# Nanobody design against a Ni,Fe-hydrogenase maturation factor

The target was a Ni,Fe-hydrogenase maturation factor from Synergistales.

Target sequence: MKVFIAGFGNPFREDDSVGLQLAPQIAEWLEEEGFEVNLWIGQQLLPELAYDLEGAEIALFIDADMRELPEGYMLENVLSDAALEGLNIHSMGPAWLLSLMDRLEIPKPEAWLLSISGYSFDFSETLTEQCSLNAHKAEEAFKKWWKQRKGGSSCVK

Starting nanobody, numbered sequentially along the chain: QVQLQESGGGLVQPGGSLRLSCAASGLIFSSFAASWYRQAPGKERELVATTTRRGKVTQYADSVKGRFTISRDNAKNTVSLQMNSLKPEDTAVYYCNLNDLLREYSLNYWGQGTQVTVSS

Modelled complex:
Amino acid sequence: MKVFIAGFGNPFREDDSVGLQLAPQIAEWLEEEGFEVNLWIGQQLLPELAYDLEGAEIALFIDADMRELPEGYMLENVLSDAALEGLNIHSMGPAWLLSLMDRLEIPKPEAWLLSISGYSFDFSETLTEQCSLNAHKAEEAFKKWWKQRKGGSSCVK
Amino acid sequence: QVQLQESGGGLVQPGGSLRLSCAASGLIFSSFAASWYRQAPGKERELVATTTRRGKVTQYADSVKGRFTISRDNAKNTVSLQMNSLKPEDTAVYYCNLNDLLREYSLNYWGQGTQVTVSS
């Protein structure tokens, strides 16, 4: 099973970097669990990623969220949105990227967004304590979710 | 005291090669994800390559795929960037970055940068 992990945000804007910091840790954990993992980190999602996602069965997108989520994070399934087809792409999210894949006729992965509540977005290179705690909780929740899902629980390694 | 020291930059002709190295001290190197970033004059700092703590998963910017290779040696506390088939567009200051996301905070360290200049 091939898994694509994308973390995005600004590495110099404090909690906006949480996706960039968490993605390598999740990618390493999945590789240790025996999965083929592609890792991508960058400031924002780009249309070219549609081609990089080709052949992935599952994609995880990791991003900061400015709102306070109920548990400090949220893991949610992402679907393409036909209303986004043909729109001018000033702000590209995972749903938009999936819609682009549909337009390009590239088979889409099963896609998930891991949103992590951030609290400060000033120029700084470190996370707030609460955002780091939220990221830790999100990582643990992802691992539990992965192990419980049918595809993720069938370990042959 | 944490220290990151980049080396291996310099002047090279188009098509040439350089190997950058970043030596780390004052930390548990094997617990950090490692990355190379670069910044050309008048441009924003951009990711070039990244690798996970054990070096098993890597990612490259599209502009350097197939030409650059990131590697790490956890026994020597170093991360390296092999840069082949260099182009004028690769001219930049290259920065080593180490990151470790912990339960209650993150550790994030940058080197001072090393200049790479591809033929003028």

All structures and changes in binding described here were computed, not measured.

## 1. L101M/S106L

In the binder's CDR3, L101 packed against target Q21, L22 and S132, while S106 hydrogen-bonded to target Q21 and the L127 backbone. L101M/S106L yielded a binder predicted to grip the target far less firmly than the parent sequence. No reliable pose emerged. Leucine cannot make serine's side-chain hydrogen bonds, which may have contributed.

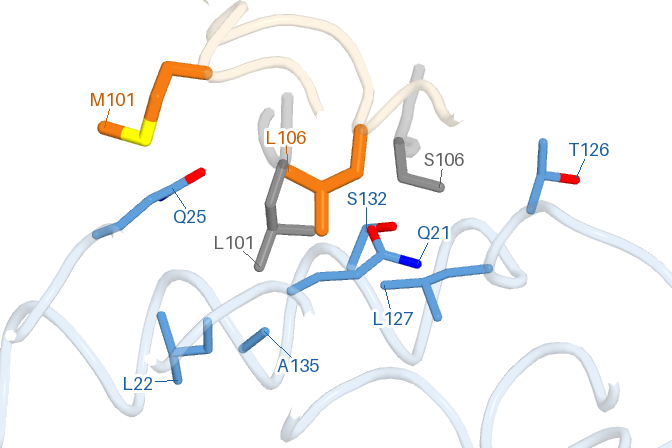
L101M/S106L overlaid on the parent pose near target Q21, L22, L127 and S132, with old side chains gray, new ones orange and target residues blue. These views use one predicted model apiece and draw its polar contacts as dashes; only those that persist from model to model count as bonds in the text.

## 2. L101E/S106N

The same binder positions took polar replacements: L101, beside target L22, became glutamate, and S106, against target L127, became asparagine. Predicted affinity turned out far lower, and the binder could not be placed with confidence. Burying a charge where leucine had packed was a plausible cost.

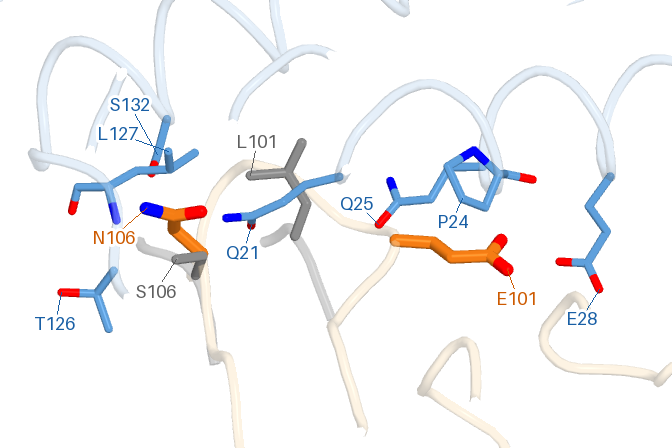
L101E/S106N overlaid on the parent pose near target Q21, Q25, L127 and S132.

## 3. R103S/E104P

In CDR3, R103 made a backbone-to-backbone hydrogen bond with target L133 and contacted H136, while binder E104 lay near the like-charged target E129. Taking on R103S/E104P brought a large predicted loss of binding. Binder S103 bonded to target S132 instead, and P104 packed on target L133. The pose shifted, costing binder R45, L47 and T50 their packing on target F12 or I41, which probably outweighed any relief of repulsion.

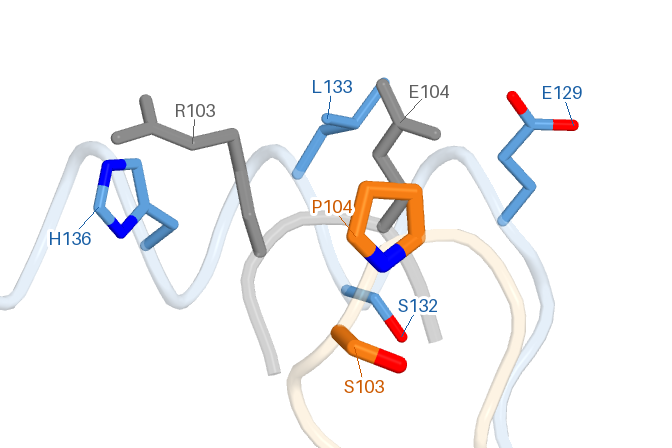
R103S/E104P beside target E129, S132, L133 and H136.

## 4. R53L/K56Y

In the binder's CDR2, R53 formed a salt bridge with target E28, and K56 rested against target E31. This mutant showed a large predicted drop in affinity and had no dependable pose. Both edits removed positive charge facing an acidic helix, but their separate effects were unknown.

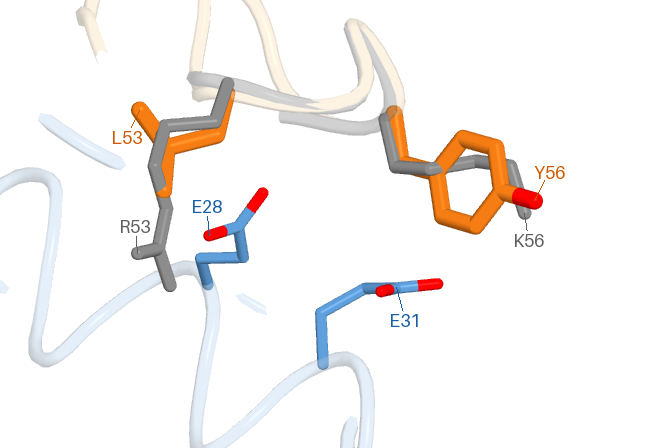
R53L/K56Y overlaid on the parent pose near target E28 and E31.

## 5. K56R/S106G

Binder K56 lay against target E31, and S106 used its hydroxyl to engage target Q21 and L127. The mutant was predicted to hold the target much less firmly than the parent sequence. R56 gained a salt bridge to target E31, but G106 made only a backbone hydrogen bond to target S132, and binder N99 lost its bond to target Q21. A looser CDR3 may have outweighed the new charge pair.

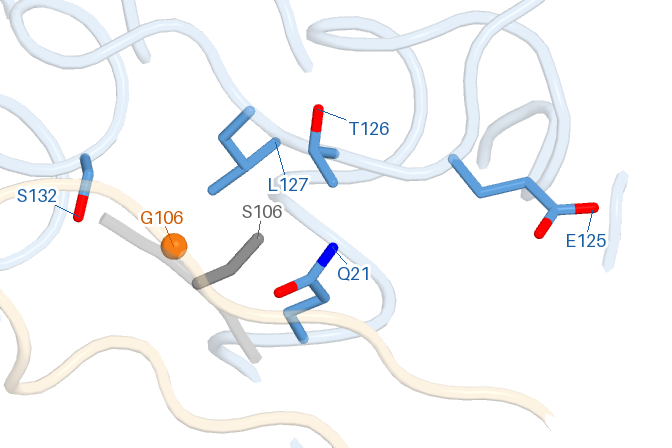
S106G among target Q21, E125, T126, L127 and S132.

## 6. T50S/R54F

In CDR2, T50 packed on target I41, and R54 formed a salt bridge with target E32. Computed affinity following T50S/R54F came out far lower, with no credible pose. Serine lacks threonine's methyl group and phenylalanine cannot pair with glutamate, so either edit could have been responsible.

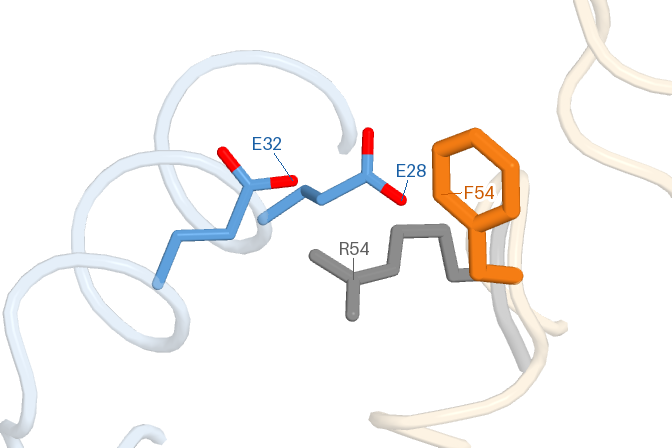
R54F overlaid on the parent pose near target E28 and E32.

## 7. T52R/R54S

Binder T52 sat against target P24 and E28, while R54 reached target E32. With T52R/R54S, the predicted result was a severe loss of binding, and the pose was uncertain. Arginine may have been too large for threonine's place against the helix, and serine could not preserve the salt bridge.

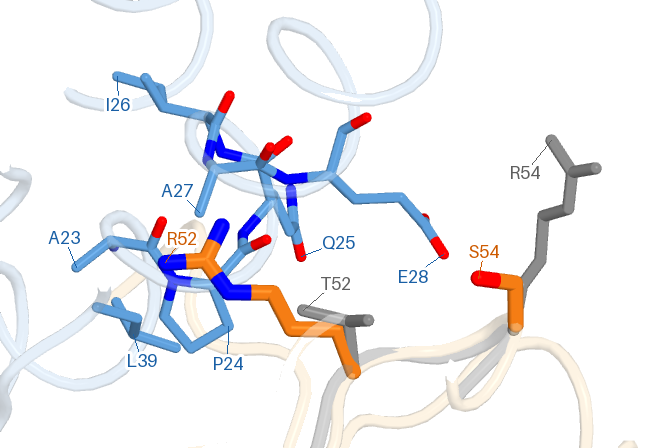
T52R/R54S overlaid on the parent pose near target P24, A27, E28 and L39.

## 8. R53N/Q59T

Binder R53 paired with target E28, and Q59, at the end of CDR2, lay across the target strand at L39, W40 and I41. The pair gave a large predicted affinity loss and no trustworthy pose. The shorter threonine may have covered that strand poorly, although its effect was not isolated.

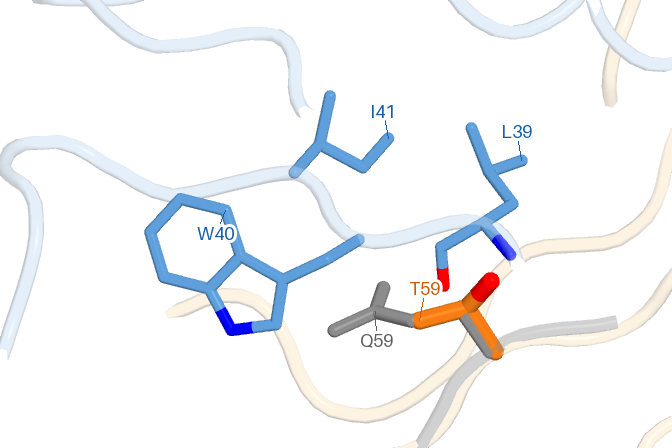
Q59T overlaid on the parent pose near target L39, W40 and I41.

## 9. Q59I/R103K

Binder Q59 touched target L39, W40 and I41, and R103 hydrogen-bonded to target L133 and H136. Q59I/R103K produced a binder expected to grip far more weakly than the parent sequence. No convincing pose was found, leaving the cause open. Isoleucine, like threonine, branches close to the backbone and perhaps fitted the strand badly.

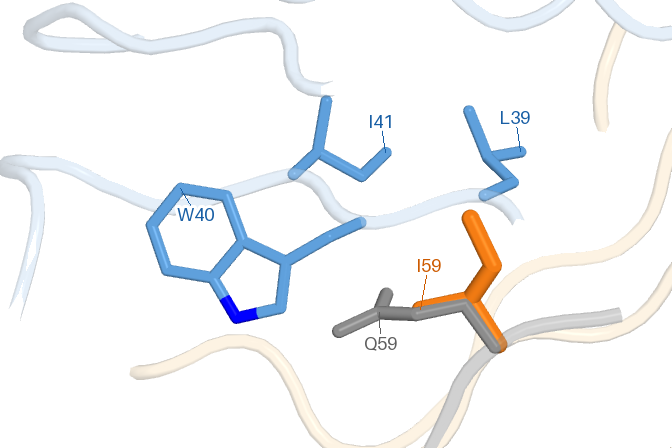
Q59I overlaid on the parent pose near target L39, W40 and I41.

## 10. L101M/Y105N

In CDR3, L101 packed on target Q21, L22 and S132, whereas Y105 only grazed target S132. Modelled affinity turned out much lower. Binder M101 packed on target Q21, Q25 and L127, leaving L22 and S132, and N105 made a backbone hydrogen bond to target S132. Binder R103 lost its bonds to target L133 and H136, suggesting that the loop had become less well seated.

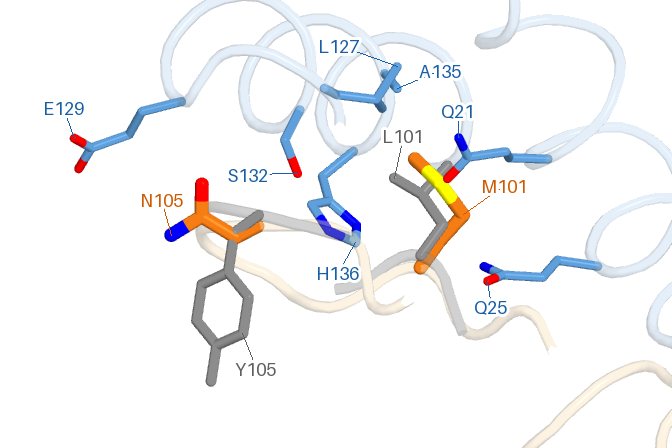
L101M/Y105N among target Q21, Q25, L127, S132 and H136.

## 11. K56R/R103P

Binder K56 touched target E31, and R103 engaged target L133 and H136. Adopting K56R/R103P left predicted binding about the same, and the parent sequence was kept. R56 added a salt bridge to target E31. P103 lost the hydrogen bond to target H136 but still packed there and kept the backbone bond to L133. Arginine thus seemed dispensable at 103, though a gain and a loss may have cancelled.

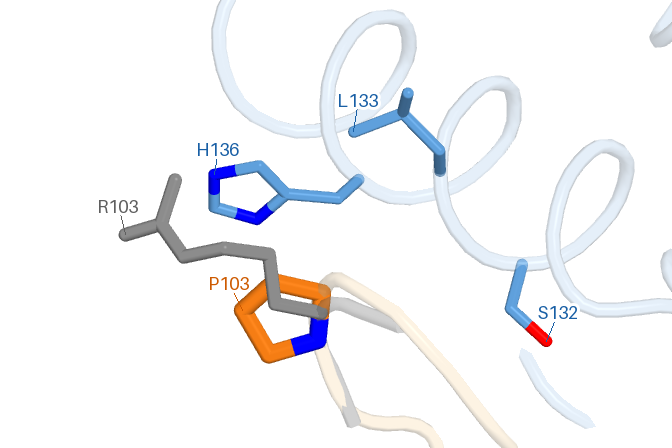
R103P beside target S132, L133 and H136.

## 12. T58F/N108D

T58 in CDR2 only brushed target L39, while N108 in CDR3 hydrogen-bonded to the backbone of target E125. This mutant registered a steep predicted fall in affinity, without a reliable pose. Aspartate lacks asparagine's hydrogen-bond donor and would bring negative charge near target E125, a possible cause alongside the added bulk at 58.

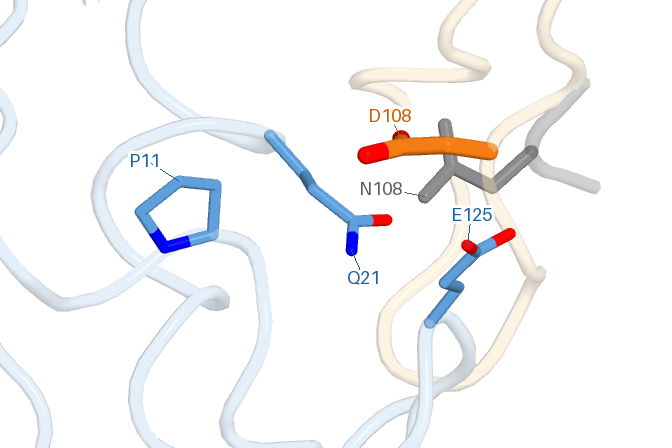
N108D overlaid on the parent pose near target P11, Q21 and E125.

## 13. R53P/D100E

Binder R53 made a salt bridge and a backbone hydrogen bond with target E28, and D100 in CDR3 lightly touched target Q25. R53P/D100E yielded a binder predicted to grip more firmly, and it became the parent sequence. P53 barely met target E28, and E100 only skimmed target Q21 and Q25. However, binder T52 and the backbones of G55 and K56 gained hydrogen bonds to target E28. Proline may have favored a CDR2 turn that cupped this glutamate, but neither edit was tested alone.

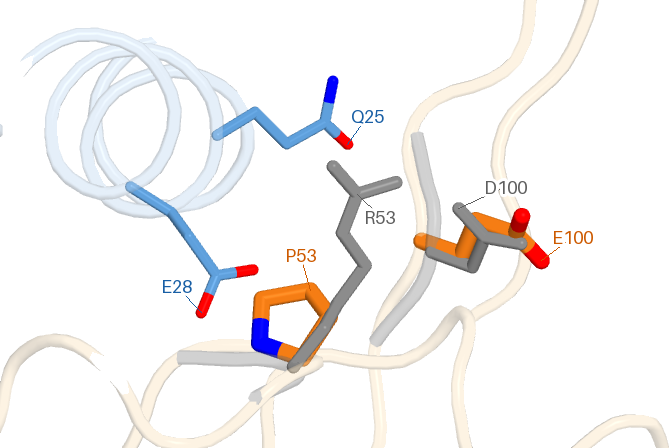
R53P/D100E beside target Q25 and E28.

## 14. P53R/S106T

In the new parent sequence, P53 grazed target E28, while S106 packed on target L127 and hydrogen-bonded to its backbone and to S132. Predicted affinity after P53R/S106T was far lower. R53 recovered its salt bridge, but the bonds from binder T52, G55 and K56 to target E28 disappeared. T106 still packed on target L127 but made no hydrogen bonds. The losses in either loop could have explained the drop.

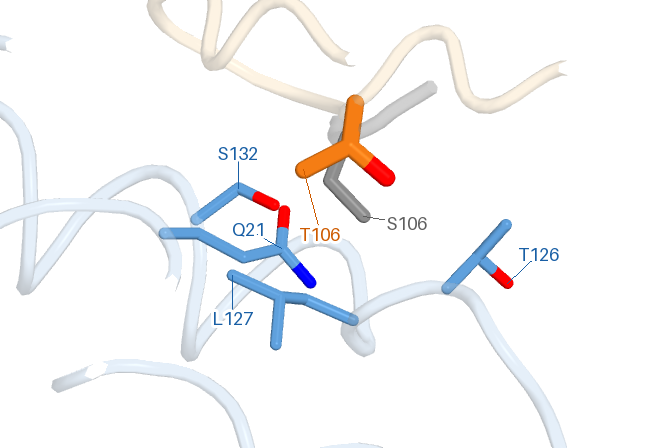
S106T among target Q21, T126, L127 and S132.

## 15. P53K/Q59K

Binder P53 lay at the edge of target E28, and Q59 packed on target L39 and W40. Introducing both lysines led to a major predicted loss of binding and no confident placement. The edits may have relaxed the CDR2 turn while setting a charge against a largely hydrophobic strand.

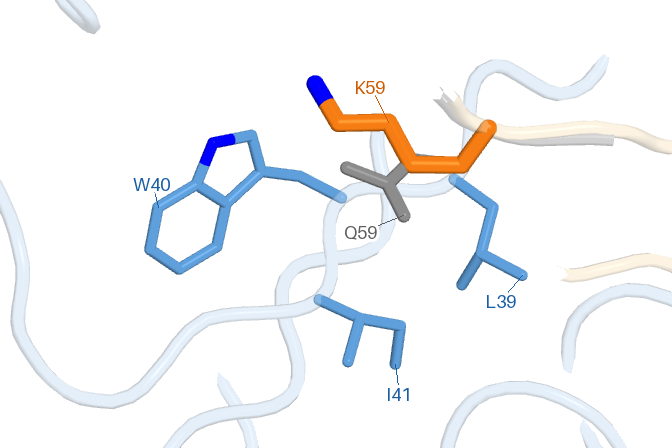
Q59K beside target L39, W40 and I41.

## 16. E100M/S106T

Binder E100 made glancing contact with target Q21 and Q25, and S106 bonded to target L127 and S132. The mutant suffered a large computed affinity loss, and its pose was unresolved. Threonine's extra methyl group may have fitted poorly at 106, as in mutant 14, although methionine could also have contributed.

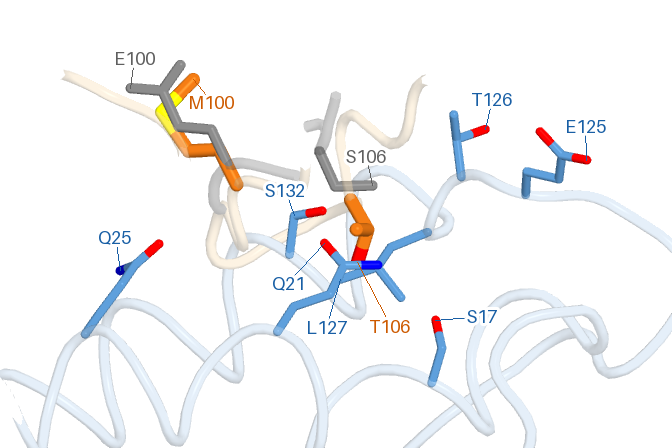
E100M/S106T overlaid on the parent pose near target Q21, Q25, L127 and S132.

## 17. R54H/L101Y

Binder R54 formed salt bridges with target E28 and E32, and L101 nestled against target L22, S132 and A135. The resulting binder was predicted to grip much less firmly than the parent sequence, with no dependable pose. Histidine is shorter than arginine and mostly uncharged, and tyrosine may have overfilled the space between the target helices.

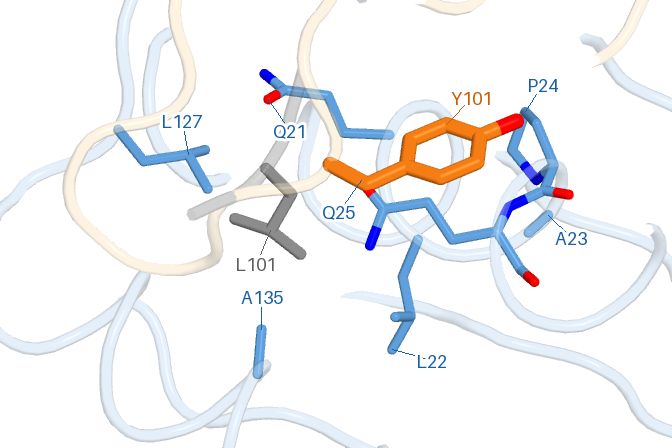
L101Y overlaid on the parent pose near target Q21, L22, Q25 and A135.

## 18. R54K/Q59W

Binder R54 paired with target E28 and E32, and Q59 rested on target L39 and W40. Predicted affinity following R54K/Q59W turned out higher, and both edits were carried forward. K54 kept the salt bridge to target E32, and W59 spanned target L39, W40 and I41. Binder Y37 gained packing on target P11 and F12, and N108 a hydrogen bond to target E125, although T52, G55 and K56 lost their bonds to target E28. Broader hydrophobic cover with the charge retained was a likely explanation, but the edits were not separated.

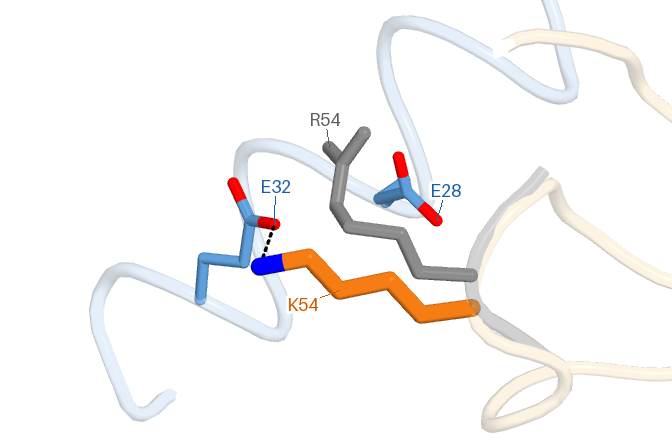
R54K beside target E28 and E32.

## The resulting design

The best design was mutant 18, carrying R53P/R54K/Q59W/D100E. It was predicted to bind far better than the starting nanobody, with a confidently modelled interface.

Final sequence: QVQLQESGGGLVQPGGSLRLSCAASGLIFSSFAASWYRQAPGKERELVATTTPKGKVTWYADSVKGRFTISRDNAKNTVSLQMNSLKPEDTAVYYCNLNELLREYSLNYWGQGTQVTVSS

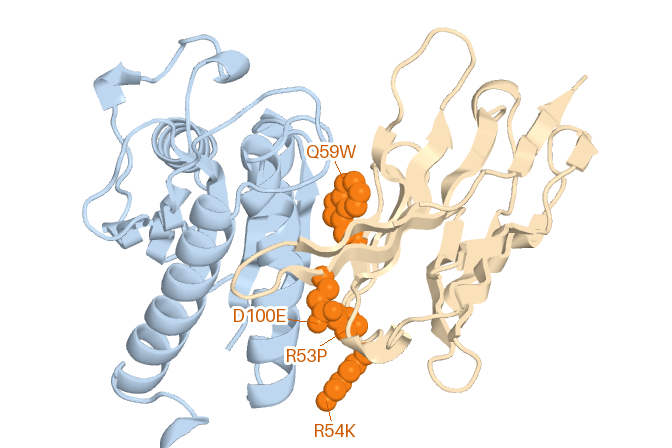
The final complex, with the target pale blue, the binder pale orange and side chains that differ from the start as orange spheres.

## What the predictions favored

Because edits came in pairs, these preferences were inferences. In CDR2, the predictions favored small T52 and P53 against target E28, a long positive side chain at 54 for target E32, and tryptophan at 59 over target L39 to I41. A salt bridge from 53 was unnecessary. Binder Y37, R45, L47, T50 and W110 supplied further packing around target F12 and I41.

In CDR3, they favored leucine at 101 beside target L22, serine at 106 beside target L127, and asparagines at 99 and 108 for target Q21 and E125. Glutamate was retained at 100 despite little contact. At 103, the backbone bond to target L133 appeared to matter more than the arginine side chain.

The predictions argued against replacing L101 or S106, removing the charge at 54, adding bulk at 52, putting threonine, isoleucine or lysine at 59, or placing an acid at 108. New salt bridges did not compensate when neighboring hydrogen bonds and packing were lost.